Designing a nanobody against a DUF1722 domain-containing protein from Liquorilactobacillus capillatus

Target sequence: MNKYWVMARSQSIYEKIKKIATSGQSENEKERTYRSLLAEATQMTPTIVTLRNTYQHVWGYYKKKATMAEKEFYLEELAQLSLKKDRLGPFLAHLAVKYQVQYLLRSRLITDYLTIVDSSTNYFN

Starting nanobody, numbered sequentially along the chain: QVQLAESGGGLVQPGGSLRLSCSASGGDISDSLMGWYRQAPGKQRELVASISGIRSGRTNYADSVKGRFTISRDNVEKRVYLEMNNLKPEDTAVYYCNALTEDGEYWGQGTQVTVSS

Predicted structure:
Amino acid sequence: MNKYWVMARSQSIYEKIKKIATSGQSENEKERTYRSLLAEATQMTPTIVTLRNTYQHVWGYYKKKATMAEKEFYLEELAQLSLKKDRLGPFLAHLAVKYQVQYLLRSRLITDYLTIVDSSTNYFN
Amino acid sequence: QVQLAESGGGLVQPGGSLRLSCSASGGDISDSLMGWYRQAPGKQRELVASISGIRSGRTNYADSVKGRFTISRDNVEKRVYLEMNNLKPEDTAVYYCNALTEDGEYWGQGTQVTVSS
Repeated sequence: MNKYWVMARSQSIYEKIKKIATSGQSENEKERTYRSLLAEATQMTPTIVTLRNTYQHVWGYYKKKATMAEKEFYLEELAQLSLKKDRLGPFLAHLAVKYQVQYLLRSRLITDYLTIVDSSTNYFN
Repeated sequence: QVQLAESGGGLVQPGGSLRLSCSASGGDISDSLMGWYRQAPGKQRELVASISGIRSGRTNYADSVKGRFTISRDNVEKRVYLEMNNLKPEDTAVYYCNALTEDGEYWGQGTQVTVSS
């Protein structure tokens, strides 16, 4: 599951991957296009802008569950987000575990922050 | 949607004081992180001060303004204030009110503060 992992690197590549499902391409062409776009995203690194956007989407899973202290920490760390010190990524991964958000626990972005022995390779759903 | 409007900017002599006010409308900002940013010509926008709405109004200040500026907040009236004392020419900038919520980030149009003799 690479959705948020790709989004953290490039909104443009994320949008192109979304369009594959509704393209007129054959299934073989769809797979080739997907792998090419994923390979392109792999050559990129997250920016503050792309990370901020991605983390805001992830926060959506916690809005109705989070405590006031968690919300305050989220907003403060989002406002101070830097590539040298990203306390928000590990925090959001912790919340996926705390609140047992299964979609996020299968997401590459989240599992990269968790010390988990990965038994599968996930592709963008 | 949250809309922010700043007021209180103007021309002031060095050593003088100004009070900026920001009013919020169109949404609930009680849990937001509110703040003031400034941008001088040719420089990047920088955080001046922020204040949390969730706890006892925890504040943060840029080092350059500590001891001179005070941020405060009134959640009932939906206002944020910046008291600026002992103003210096380097404080000259456009000052922007900011609200960061779970649903998005909102900016005012800005108010000019000019510190000049």

Binding was never measured, and all structures and outcomes here came from computational prediction.

The first design carried D31E in the binder's CDR1, where the aspartate formed a salt bridge with target K71. Predicted binding was equivalent to that of the starting nanobody, which stayed the running best. The glutamate kept the bridge and also rested against target M68, so either acid seemed to serve.

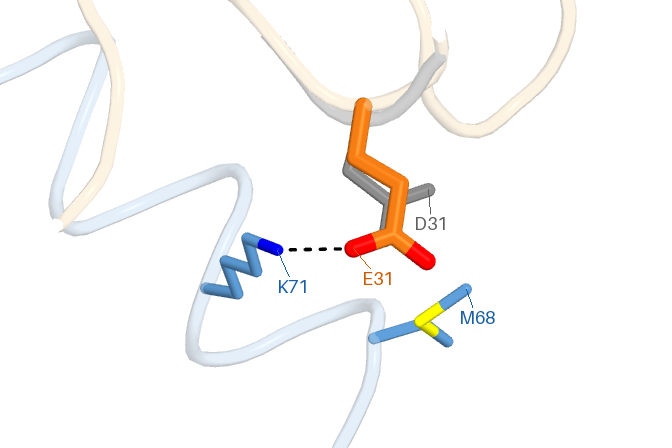
D31E beside target M68 and K71, with the old side chain gray, the new one orange and target residues blue. Only one of the repeated predictions is pictured each time, with dashes for its possible hydrogen bonds; the text goes by what most predictions agree on, which may be fewer bonds.

E102L replaced a CDR3 glutamate that lay against target W59, K63 and K71, hydrogen bonding to W59 and forming a salt bridge with K71. Predicted affinity declined sharply from the running best. The model could not place the binder reliably, perhaps because leucine offers neither a charge nor a hydrogen bond acceptor.

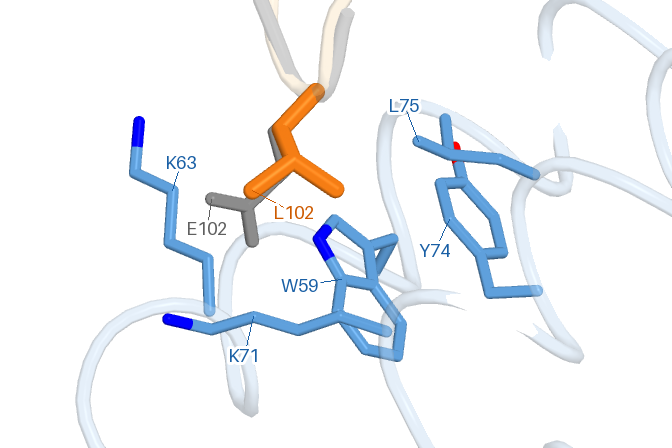
E102L with target W59, K63, K71, Y74 and L75.

E102W put a large aromatic into that same site between target W59 and the lysines. The swap was predicted to leave a much weaker binder. Again no dependable complex emerged, suggesting that extra hydrophobic surface could not substitute for the carboxylate.

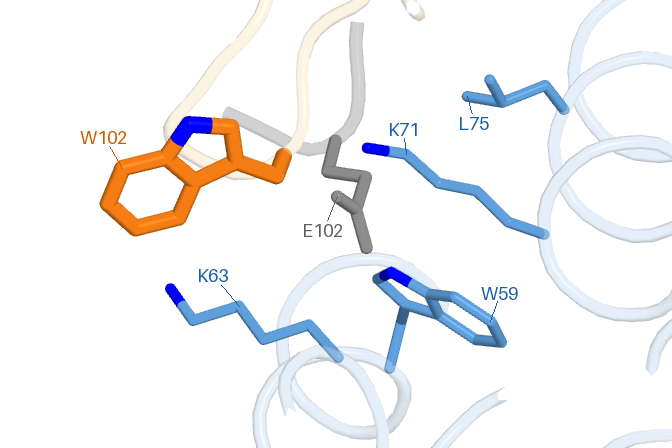
E102W with target W59, K63, K71 and L75.

I29T in CDR1 and G53S in CDR2 changed residues with no steady hold on the target. This variant seemed, in the model, to bind more strongly and became the running best. T29 stayed out of contact, while S53 nestled against target E72 and hydrogen bonded to it. Binder S56 also bonded to E72 as S52 let go, and binder R55 met target M68 as I54 left M68 and E72. Hydroxyls suit an exposed carboxylate, so the rearranged CDR2 was a plausible cause, though neither mutation was tested alone.

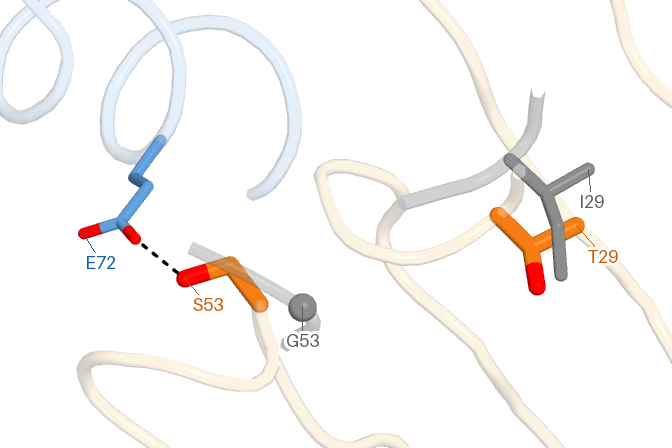
G53S and I29T, with target E72.

L33N and D103F replaced a binder leucine resting on target L75 and E76 and a CDR3 aspartate paired with target K63. The resulting design was predicted to bind far more loosely than the running best. Its placement was uncertain, and losing either the hydrophobic contact or the charge pair could have been responsible.

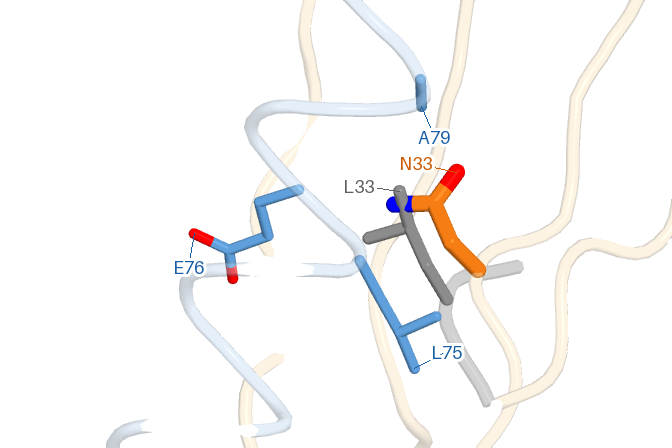
L33N with target L75, E76 and A79.

L100R and D103E, both in CDR3, altered the leucine covering target L75, L78 and A79 and lengthened the acid facing K63. Computed affinity trailed the running best by a wide margin. R100 still touched L75 and A79 but brought its positive charge near target R52. E103 only grazed K63, and binder E105 lost its salt bridge to R52. Repulsion probably contributed, though the weakened K63 contact may have too.

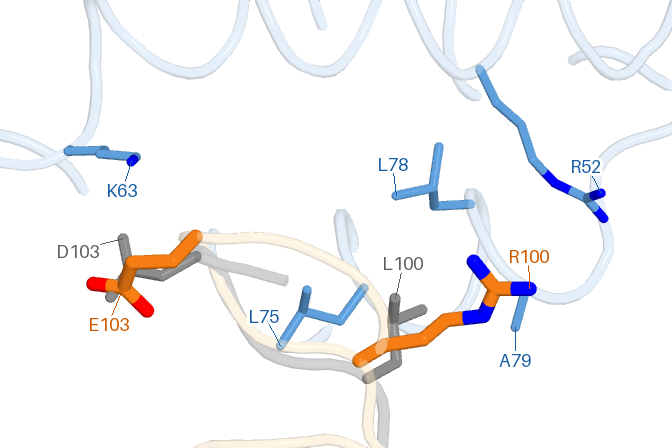
L100R and D103E with target R52, K63, L75, L78 and A79.

L100V and D103T changed the same binder residues, which faced the target's L75 patch and K63. Together they produced much looser predicted binding than the running best. No convincing arrangement was found. Valine may have been too short for the patch, and threonine had no charge to offer the lysine.

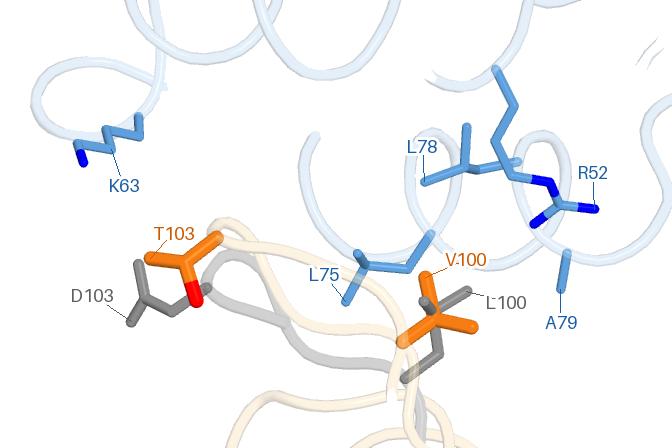
L100V and D103T with target R52, K63, L75, L78 and A79.

Next came D31M and R58H. In the running best, binder D31 touched target M68 and paired with K71, while R58 in CDR2 formed a salt bridge with target E76. Predicted affinity declined. M31 kept only the M68 contact, H58 made a hydrogen bond to E76, and binder S53 lost its bond to E72 as I54 returned there. Giving up the charge pairs was a likely cost.

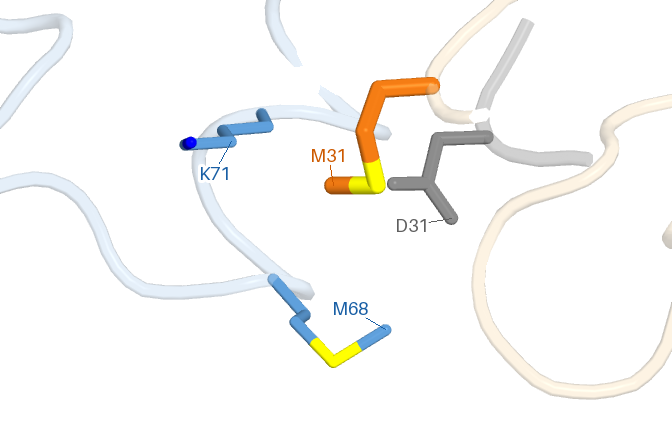
D31M with target M68 and K71.

R58L changed only the binder arginine paired with target E76. It was predicted to leave a far weaker binder. The model settled on no trustworthy complex, which suggested that a hydrophobic side chain was a poor match for this acidic part of the helix.

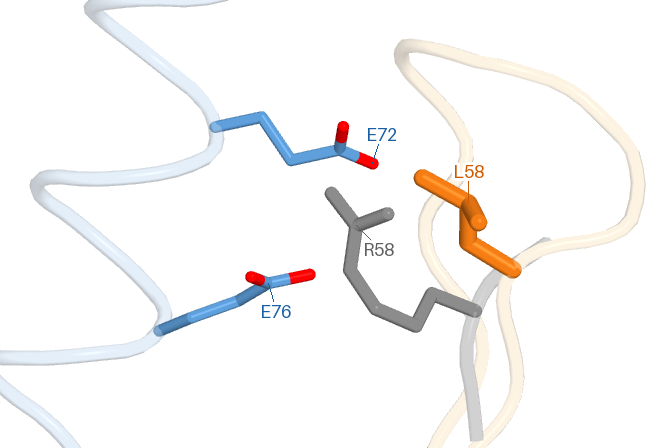
R58L with target E72 and E76.

E105Q neutralized the CDR3 glutamate that paired with target R52. The variant was modelled to bind about as strongly as the running best and was not kept. Q105 made no steady contact, while binder N60 came to rest against target Q80. The R52 bridge therefore looked dispensable, unless the new contact offset its loss.

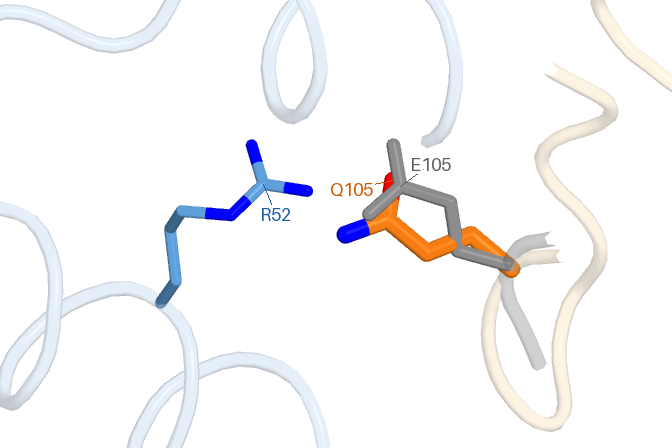
E105Q with target R52.

D103E and E105Y changed the binder acids paired with target K63 and R52, respectively. This design was predicted to be a looser binder than the running best. Y105 lay against R52 and hydrogen bonded to it, but E103 hardly reached K63. Since E105Q had been tolerated, position 103 was the likelier culprit, although tyrosine's bulk could not be excluded.

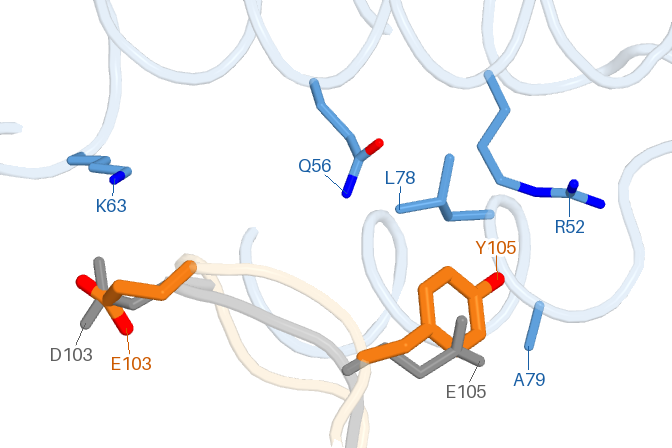
E105Y and D103E with target R52, Q56, K63, L78 and A79.

L33W enlarged the binder residue on target L75 and E76, and E102D shortened the acid reaching W59, K63 and K71. Their predicted affinity fell far below that of the running best. With no reliable complex to inspect, crowding by tryptophan and insufficient reach by aspartate both remained possible.

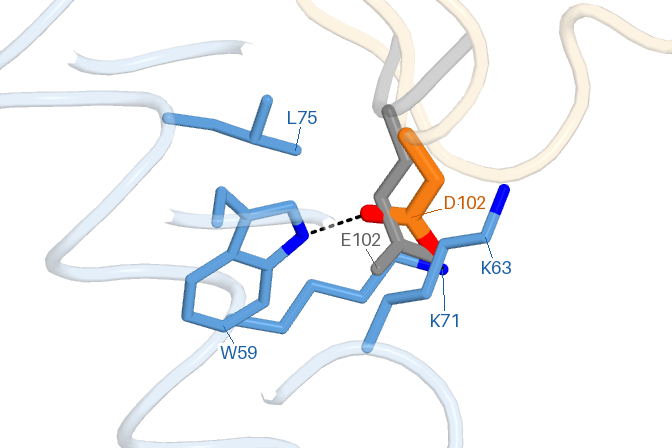
E102D with target W59, K63, K71 and L75.

D31L and D103E altered the binder aspartate touching target M68 and K71 and the one paired with K63. They produced looser predicted binding than the running best. L31 leaned on K71 without a salt bridge, while E103 kept the K63 bridge this time. Binder S52 replaced S53 in bonding to E72, and R55 left M68. The lost charge at 31 or the disturbed CDR2 may have mattered.

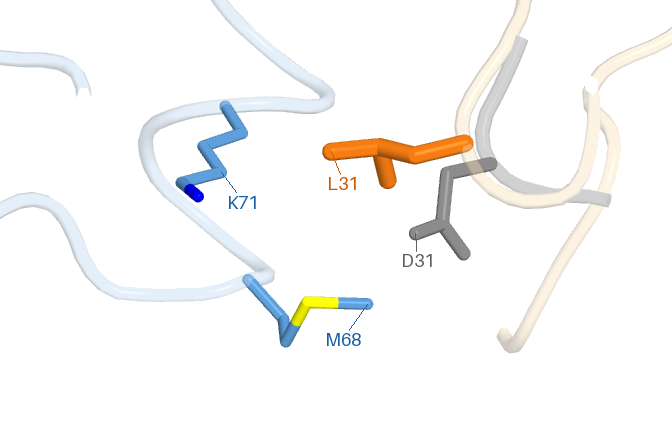
D31L with target M68 and K71.

T101S removed a methyl group from a CDR3 residue that only brushed target L75. Predicted affinity improved, and this became the running best. The serine touched L75 just as lightly, so the contacts did not explain the gain.

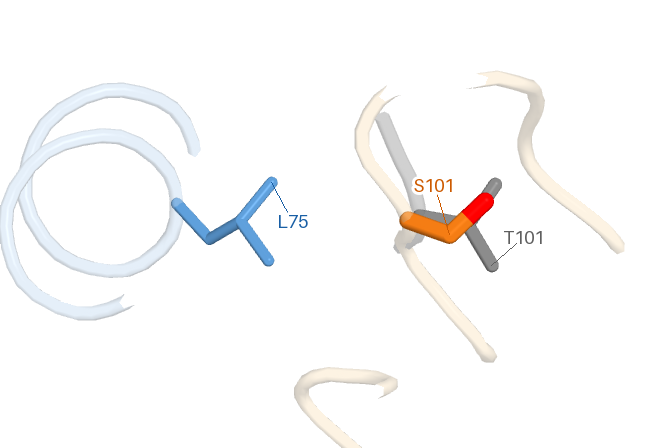
T101S with target L75.

D31I replaced a binder aspartate that by then only skimmed target M68, K71 and L75. The swap was predicted to leave a much weaker binder. I31 made no steady contact and the nanobody shifted. Binder S30 and S32 picked up contacts around K71 and L75, but L33 left L75 and E76, and S53 lost its bond to E72. A hydrophobic residue here may have unsettled CDR1 and the way it docked.

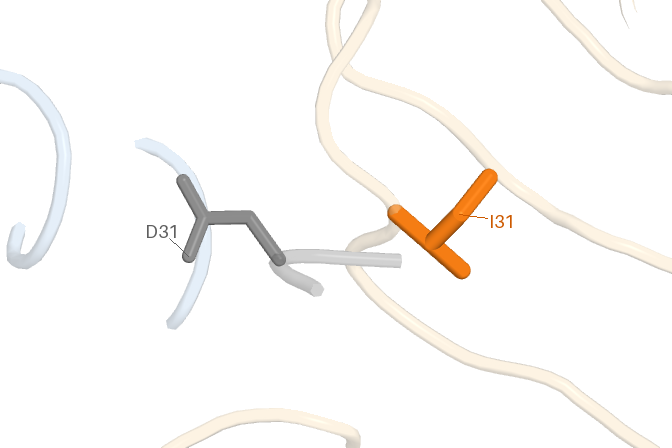
D31I, with the old binder overlaid on the new pose and no target residue near enough to draw.

The best design overall carried I29T, G53S and T101S. It was predicted to bind far better than the starting nanobody, with moderate confidence in the modelled interface.

Final sequence: QVQLAESGGGLVQPGGSLRLSCSASGGDTSDSLMGWYRQAPGKQRELVASISSIRSGRTNYADSVKGRFTISRDNVEKRVYLEMNNLKPEDTAVYYCNALSEDGEYWGQGTQVTVSS

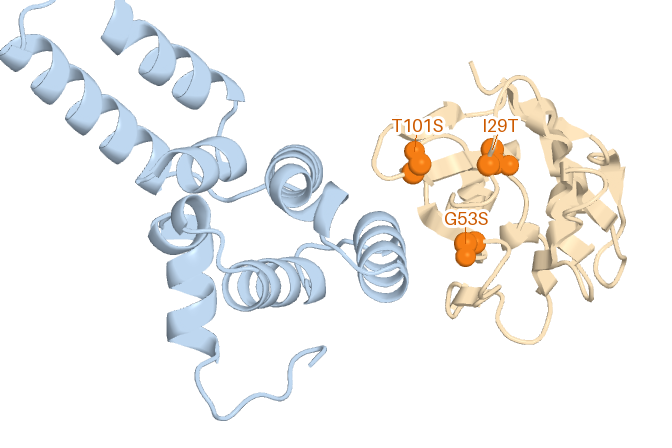
The final complex, with the target pale blue, the binder pale orange and side chains changed from the start as orange spheres.

The predictions favored matching charges around a small hydrophobic patch on the target's helices. The clearest preferences were glutamate at binder 102, facing target W59, K63 and K71, and arginine at binder 58, which in the final design paired with both E72 and E76. Binder serines 53 and 56 supplied hydroxyls to target E72, and serine was preferred to threonine at 101. Leucines at binder 33 and 100 covered the patch around target L75, and aspartate at 103 paired with K63. All three looked worth keeping, though they were only changed alongside other mutations. Binder 31 accepted either acid, and 105 could do without its charge. The predictions argued against hydrophobic replacements at 31, 58 and 102, and probably against a positive charge at 100, near target R52.